Biochemist: A glutamate juts from a target helix, with oily and aromatic binder side chains gathered around it. The target is a ribosomal subunit interface protein from Candidatus Yanofskybacteria.

Its sequence is: MKIIISTKNISLDGALEIFVQEKIGGLEKFIGKSSVVEARVEIGLPSKHHRSGMVYRAEVNLKAGGKLLRATCQHEDLRNAIVDVKNELQQQIKKFKEKRGR

The starting minibinder is: SNDTIIIFDGGLVIYIQAREDDDGDYYFAVYFKDKNGNELSSATVKVDKPYELSDLSSDEIEDIVDEAYEDVRDEVEEKLQ

Predicted starting complex, target first:
């Protein structure tokens, strides 16, 4: 699966790059191999606010089988935001496949 | 700035950063690495205006990568063997 990651207001290290690739790439097994699959991942801080608590945003747009699936999640921990988005997309994939007659 | 596009595509990891040279000309710096983080090659793609990386479509990103890859294809493919 092709994965495109864009960052905003954060620095991305190699461990985080691999984490995103593994979590979002893992969605491919739920989609099926006959579909062309691409994920556009946007992660970071929406803006530099002087507010208490930093809230990271993760958004994924997933092209699978001619369908676009999208999820957005926020969390105080960036890795948890990514996991939450992955889990939401996984549920959307499951529901999409059930509606197509299994 | 700190914004970067990173692309995982097969055995390649590709990085794109928006930059401006000393003459005020804008370009994308494109780096090609293997899956282990070893740098394979790099190229530049000149542009006529500054771009926000977050505003680029997937098609525009692919076009940037394709243009950069034409400059370095032989080196990247040799090192991937």
């Amino acid at each position: 699966m092709k994965i495109i990651i864009s960052t905003k207001n954060i620095s991305l290290d190699g461990a985080l790059e691999i984490f995103v690739q593994e979590k979002i790439g893992g969605l491919e097994k739920f989609i099926g191999k006959s579909s062309v699959v691409e994920a556009r991942v946007e992660i970071g801080l929406p803006s530099k606010h002087h507010r208490s608590g930093m809230v990271y945003r993760a958004e994924v747009n997933l092209k699978a089988g001619g369908k676009l699936l999208r999820a957005t999640c926020q969390h105080e921990d960036l890795r948890n935001a990514i996991v939450d988005v992955k889990n939401e997309l996984q549920q959307q994939i499951k529901k999409f496949k059930e509606k197509r007659g299994r | 700035s700190n914004d970067t596009i990173i692309i995982f595509d097969g055995g390649l990891v590709i990085y794109i950063q928006a930059r401006e040279d000393d003459d005020g000309d804008y370009y994308f710096a494109v780096y090609f690495k293997d899956k282990n983080g070893n740098e394979l090659s790099s190229a530049t793609v000149k542009v006529d205006k500054p771009y926000e990386l977050s505003d680029l479509s997937s098609d525009e990103i692919e076009d940037i990568v394709d243009e950069a890859y034409e400059d370095v294809r032989d080196e990247v493919e040799e090192k991937l063997q």

How do they meet?

Structural biologist: The structures and outcomes I describe are computed predictions, plausible but unverified by measurement. That glutamate is Glu17, touched by the binder's Ile6, Phe8 and Tyr15. Beside it, the binder's first strand pairs with a target strand, forming backbone hydrogen bonds to target Ile3, Ile5 and Thr7.

Biochemist: Each mutant carries swaps in the best binder so far, the template. How does Asp66Asn alter the interaction?

Structural biologist: The predicted interaction is essentially unaltered, so the template stays. Neither residue makes lasting contact with the target from this spot in the binder's first helix.

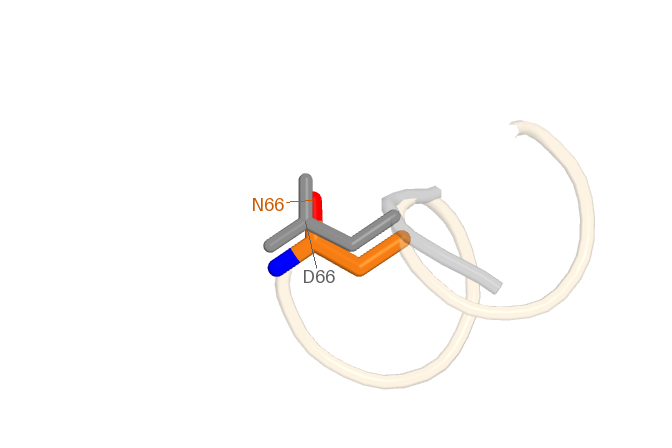
Asp66Asn, with no target residue near enough to draw; close-ups show old side chains in gray, new ones in orange and target residues in blue. Here and below, any dashes link polar atoms that lie close in one sampled model; some don't hold up in repeat predictions, and the text doesn't count them.

Biochemist: Is Asp3Gln + Leu53Ile likely to strengthen binding?

Structural biologist: No, it is predicted to weaken it greatly. In the template's loops, Asp3 hydrogen-bonds to the backbone of target Asn9, and Leu53 grazes target Arg40. The mutant cannot be placed reliably on the target, and either swap could be responsible.

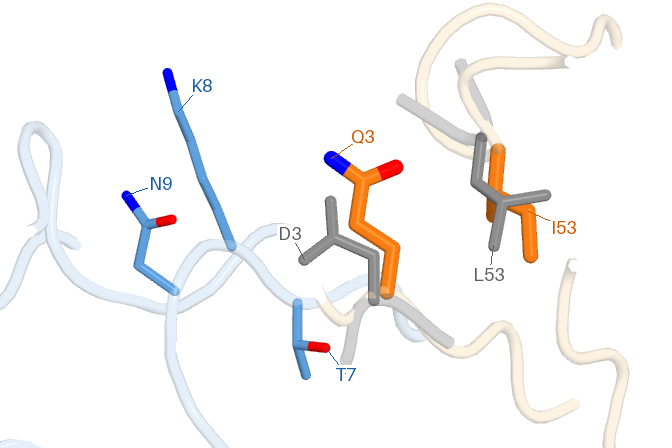
Asp3Gln + Leu53Ile, with target Thr7, Lys8 and Asn9.

Biochemist: Does Val47Ala leave affinity intact?

Structural biologist: Yes, predicted affinity is about the same, and the template is unchanged. This binder loop position has no persistent target contact with either side chain.

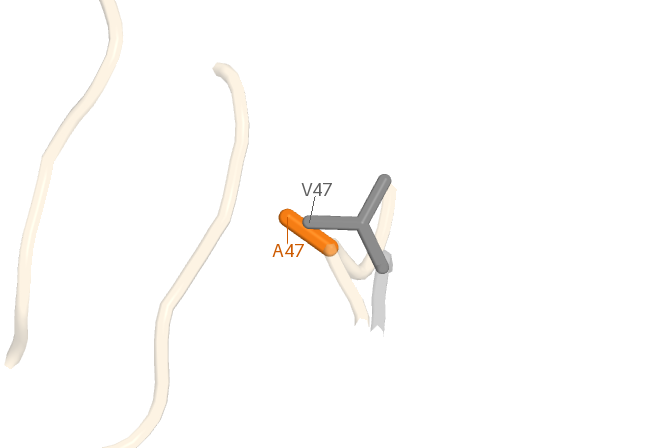
Val47Ala, with no target residue close enough to show.

Biochemist: What does Thr4His + Phe8Lys + Ser54Asp do to the strength of the complex?

Structural biologist: It weakens the modelled complex severely, leaving no dependable arrangement. Binder Thr4 and Phe8 belong to the pairing strand, while loop residue Ser54 brushes target Arg40. Phe8 rests against target Ile3, Ile5, Glu17 and Gln21, a partly oily patch that plausibly disfavors lysine, though the swaps cannot be separated.

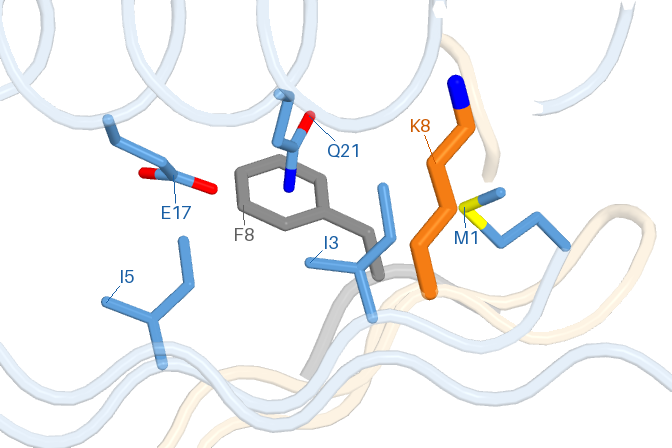
Phe8Lys, with target Ile3, Ile5, Glu17 and Gln21.

Biochemist: Could Asp3Leu + Ile6Thr weaken the interaction?

Structural biologist: Yes, a large loss is predicted, with no convincing bound structure. Leucine lacks the hydrogen-bonding side chain of binder Asp3. On the pairing strand, Ile6 lies against target Leu12 and Glu17, and threonine offers less nonpolar surface. Both changes may matter.

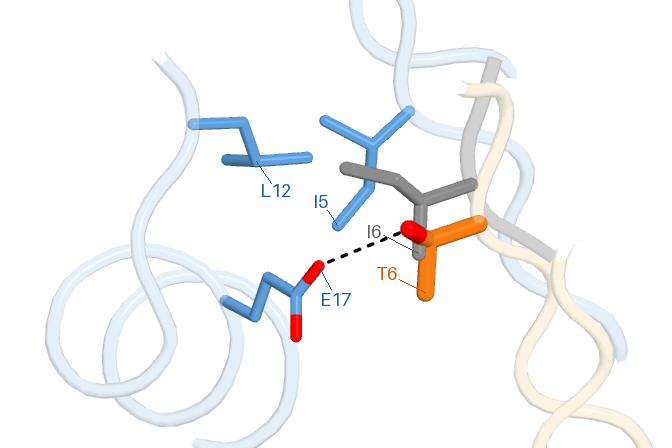
Ile6Thr, with target Ile5, Leu12 and Glu17.

Biochemist: Tell me how Asp3Glu + Phe8Tyr + Leu56Phe alters the interaction.

Structural biologist: The predicted interaction is greatly diminished. Every swap enlarges a contacting binder residue, including loop residue Leu56, whose backbone hydrogen-bonds to target Arg40. Crowding is possible, but the mutant's placement is too uncertain to tell.

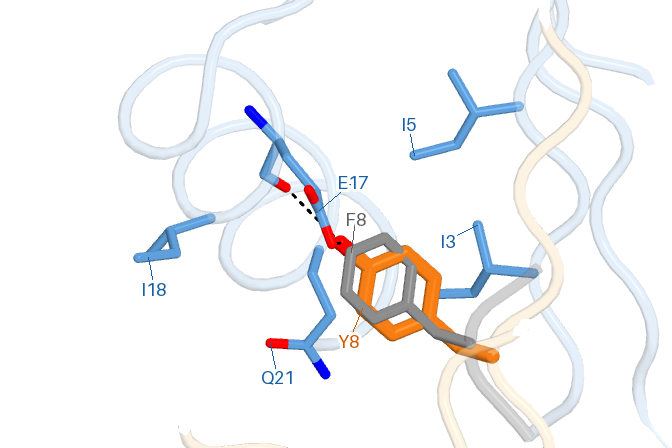
Phe8Tyr, with target Ile3, Ile5, Glu17 and Gln21.

Biochemist: Is Ile5Arg likely to strengthen binding?

Structural biologist: No, expected binding is far weaker, and no trustworthy complex emerges. Binder Ile5 leans on target Ser6 from the pairing strand. Isoleucine's branched shape favors strands, and a long, charged arginine probably fits this seam poorly.

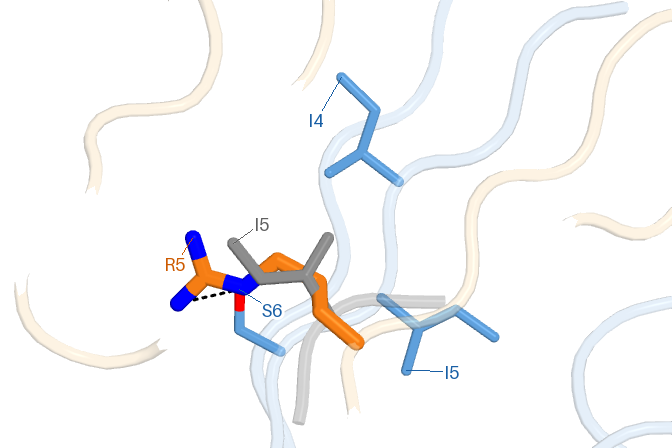
Ile5Arg, with target Ile4, Ile5 and Ser6.

Biochemist: Does Gly11Ala + Ser54Val leave affinity where it is?

Structural biologist: No, predicted affinity increases, and this becomes the template. Both swaps lie in binder loops. Position 11 has no lasting target contact either way. Ser54 only skims target Arg40, whereas valine also lightly reaches target Ser6 and Glu42. That broader touch may help, though alanine could also contribute by stiffening its loop.

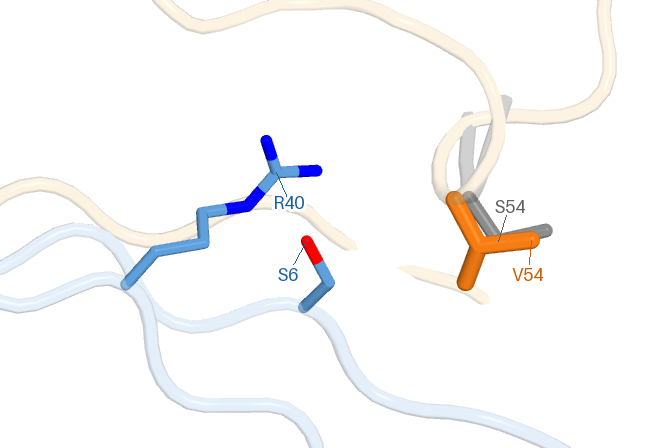
Ser54Val, with target Ser6 and Arg40.

Biochemist: What does Asp3Asn + Tyr15Met do to the complex?

Structural biologist: It weakens the predicted complex sharply, leaving the binder's position unresolved. Tyr15, on the binder's second strand, presses against target Glu17 and hydrogen-bonds to it, a bond methionine cannot replace. Binder position 3 also loses its charge, so the cause is ambiguous.

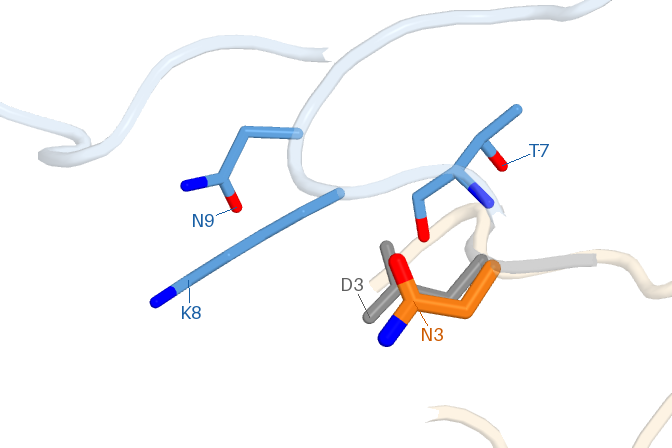
Asp3Asn, with target Thr7, Lys8 and Asn9.

Biochemist: Could Ser58Asn weaken the interaction?

Structural biologist: Unlikely; it is predicted to strengthen it, and joins the template. In the binder's first helix, serine hydrogen-bonds to target Glu38. Asparagine instead bonds to target Arg40 and nestles against it and target Ile4, so the larger amide seems to fill this space better. Elsewhere, binder Asp3 now contacts target Lys8, and binder Glu62 forms a salt bridge with target Lys2 while nearing the like-charged target Glu38.

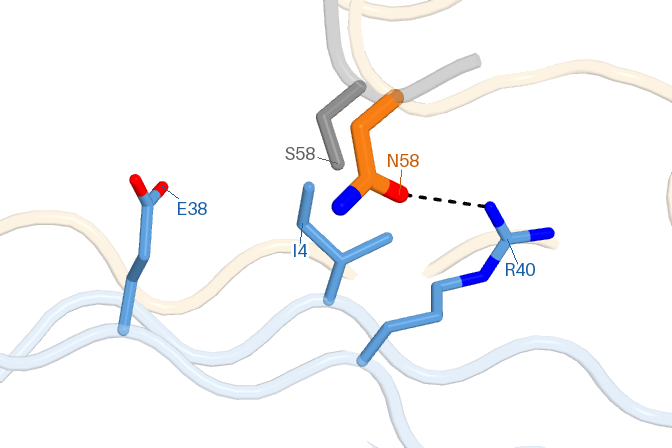
Ser58Asn, with target Ile4, Glu38 and Arg40.

Biochemist: How does Asp3Pro + Ile5Leu + Glu62Gln alter the interaction?

Structural biologist: The computed interaction is much diminished. Binder Leu5 still meets target Ser6, helix residue Gln62 hydrogen-bonds to target Lys2, and binder Ile61 gains contact with target Ile4. But proline loses Asp3's hold on target Thr7, Lys8 and Asn9, and binder Asn2 and Thr4 lose their hydrogen bonds to target Ser11 and Thr7, respectively. Proline's rigid backbone may peel this end of the strand away.

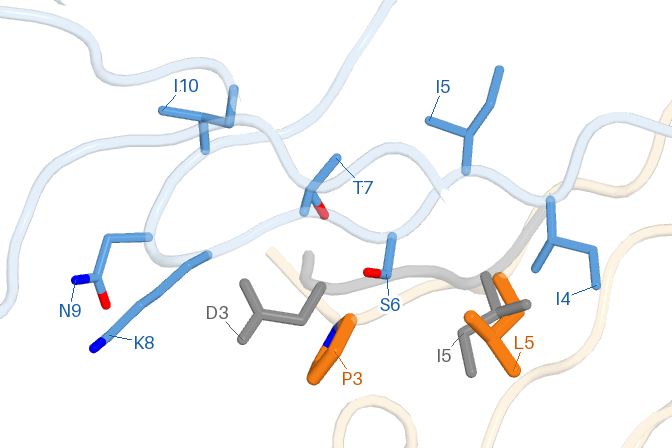
Asp3Pro + Ile5Leu, with target residues Ile4 through Ile10.

Biochemist: Is Asp3Glu alone likely to strengthen binding?

Structural biologist: No, predicted binding falls steeply. Glutamate keeps the contacts with target Thr7, Lys8 and Asn9, although binder Asn2 loses its hydrogen bond to target Ser11. With charge unchanged, side-chain length seems to matter, but the contacts hardly explain so large a drop.

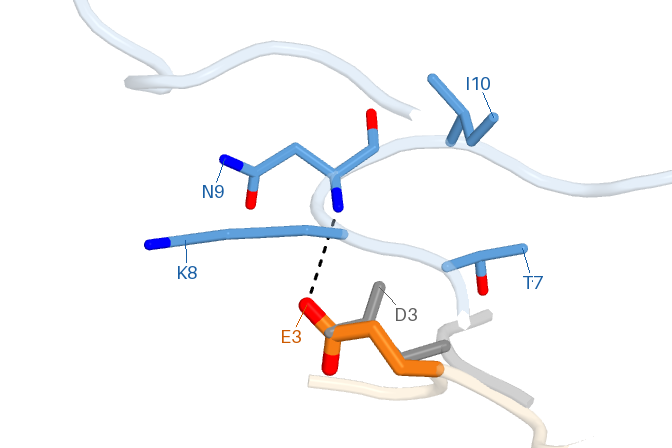
Asp3Glu, with target Thr7, Lys8, Asn9 and Ile10.

Biochemist: Does Ser41Gly + Val54Ile + Glu62Gln leave affinity intact?

Structural biologist: Predicted affinity actually rises, and all three enter the template. Binder Val54 by now rests on target Lys8, and the larger isoleucine adds target Ser6 and Glu42. Binder Gln62 trades the salt bridge with target Lys2 for a hydrogen bond, removing a negative charge near target Glu38. Better packing and less repulsion are both plausible. Position 41, in the binder's fourth strand, has no stable target contact before or after.

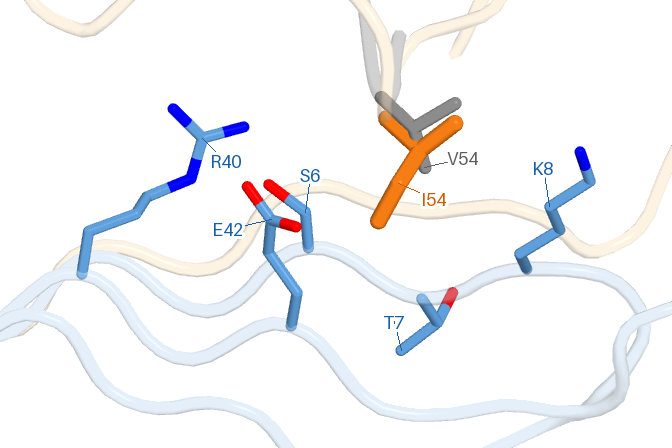
Val54Ile, with target Ser6, Lys8, Arg40 and Glu42.

Biochemist: What does Phe8Tyr + Leu53Ala do to the strength of the complex?

Structural biologist: It weakens the modelled complex greatly. Tyrosine keeps the backbone pairing, but its ring no longer lies against target Ile3 or Glu17, and binder Ile5 leaves target Ser6. Binder Ala53 gains a backbone hydrogen bond to target Arg40. The added hydroxyl may displace the ring, though losing leucine's bulk could also hurt.

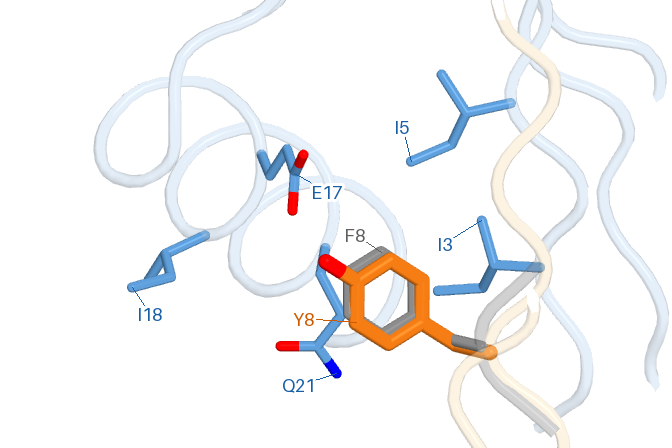
Phe8Tyr, with target Ile3, Ile5, Glu17 and Gln21.

Biochemist: Could Ile7Leu + Leu53Ile weaken the interaction?

Structural biologist: Yes, it is expected to weaken it severely. On the pairing strand, Leu7 retains isoleucine's contacts with target Lys2 and Ile4. Binder position 53 loses a faint touch on target Ser6, while binder Ile54 gains a backbone hydrogen bond to target Arg40. These modest changes do not explain the result.

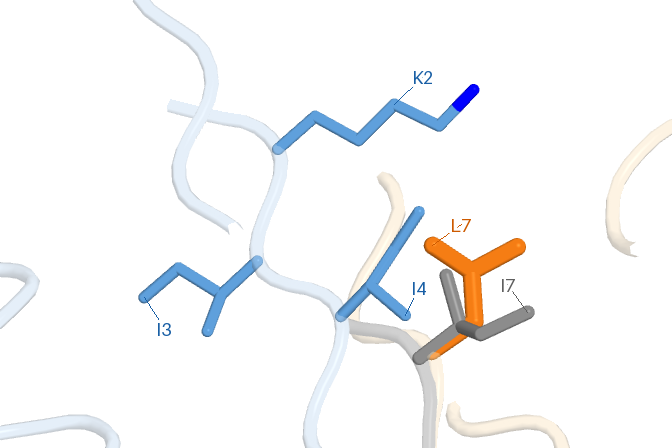
Ile7Leu, with target Lys2, Ile3 and Ile4.

Biochemist: Tell me how Asp3Lys + Phe8Tyr + Ile54Glu alters the interaction.

Structural biologist: The predicted interaction is heavily diminished. Binder Lys3 merely grazes target Thr7, and binder Glu54 only brushes target Lys8 and Arg40. Tyrosine hydrogen-bonds to target Glu17 but stops packing against it and target Ile3. Binder Thr4 loses its bonds to target Thr7, and binder Ile5 leaves target Ser6, suggesting that together the swaps loosen the strand pairing.

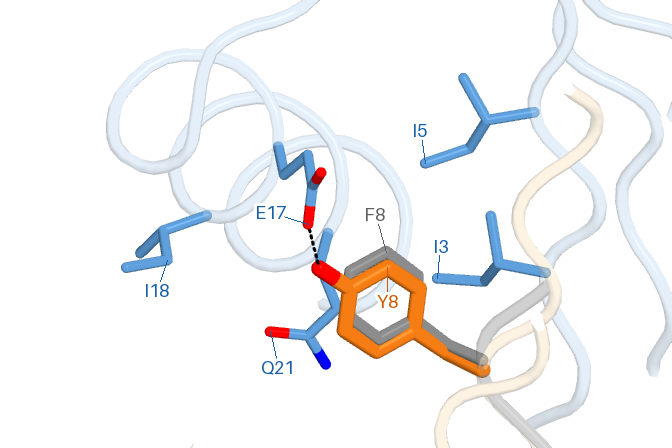
Phe8Tyr, with target Ile3, Ile5, Glu17 and Gln21.

Biochemist: Is Tyr15Asp likely to strengthen binding?

Structural biologist: No, it is predicted to weaken it. Tyrosine's packing and hydrogen bond with target Glu17 disappear, although binder Thr4 picks up target Leu12. Aspartate is probably too short, and its charge is poorly suited to approaching a glutamate.

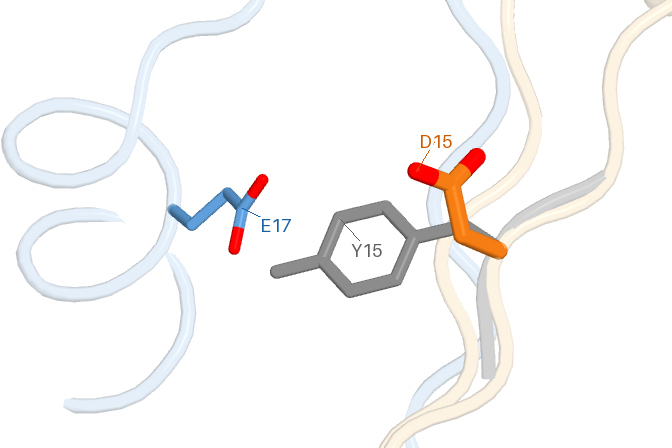
Tyr15Asp, with target Glu17.

Biochemist: Does Ile5Gln leave affinity where it is?

Structural biologist: No, predicted affinity drops sharply. Isoleucine sits against target Ser6, whereas the mutant has no credible bound arrangement. Neutral glutamine fares like arginine, which suggests that losing the branched, nonpolar side chain matters more than charge.

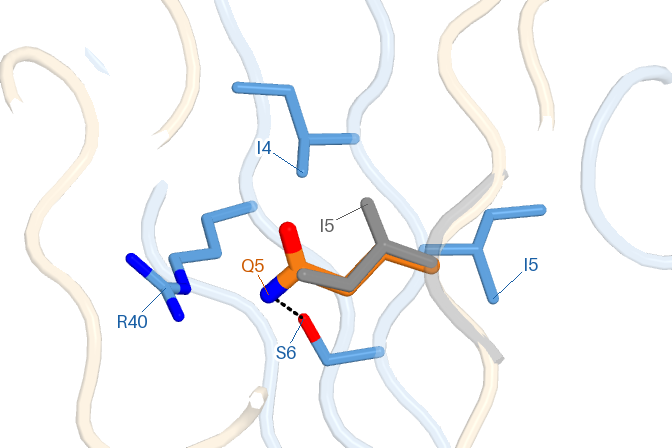
Ile5Gln, with target Ile4, Ile5, Ser6 and Arg40.

Biochemist: What does Thr4Ser + Phe8Met + Asn58Gln do to the complex?

Structural biologist: It leaves the computed complex far weaker. Backbone pairing survives, but methionine loses the side-chain contact with target Ile3, and glutamine hydrogen-bonds to target Glu38 instead of target Arg40. Binder Ile6 and Ile7 also part from target Glu17 and Lys2, respectively. No single swap can be blamed, but pairing alone appears insufficient.

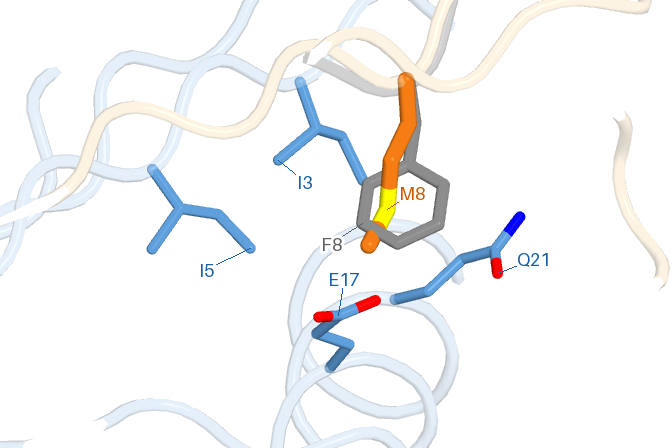
Phe8Met, with target Ile3, Ile5, Glu17 and Gln21.

Biochemist: Which design comes out best overall?

Structural biologist: The template carrying Gly11Ala + Ser41Gly + Ser54Ile + Ser58Asn + Glu62Gln. It is predicted to bind far better than the start, with a confidently modelled interface.

Its sequence is: SNDTIIIFDGALVIYIQAREDDDGDYYFAVYFKDKNGNELGSATVKVDKPYELIDLSNDEIQDIVDEAYEDVRDEVEEKLQ

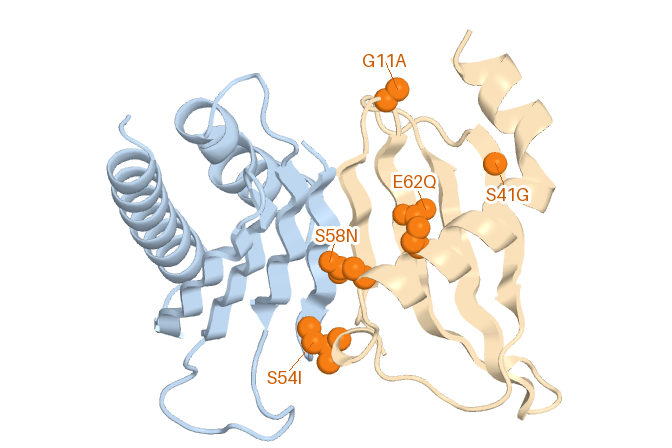
The final complex, with the target pale blue, the binder pale orange and side chains that differ from the start as orange spheres.

Biochemist: So what does this target want from a binder?

Structural biologist: The predictions favor a strand that pairs through binder Thr4, Ile6 and Phe8, with isoleucines at 5, 6 and 7. Just before it, they favor a short aspartate at 3 reaching the backbone of target Asn9. Around target Glu17, they favor the binder's nonpolar Ile6 and Phe8, together with the ring and hydroxyl of Tyr15.

The predicted gains come from outside that strand. Asparagine at binder position 58, against target Ile4 and Arg40, helps on its own. A branched, nonpolar residue at 54 and a neutral glutamine at 62 also appear in improved binders, though only alongside other swaps.

The predictions argue against lengthening binder Asp3, placing long polar side chains at 5, or putting aspartate at 15. Every mutant replacing binder Phe8 or Leu53 also fares much worse, but those swaps never come alone, so that warning is less certain.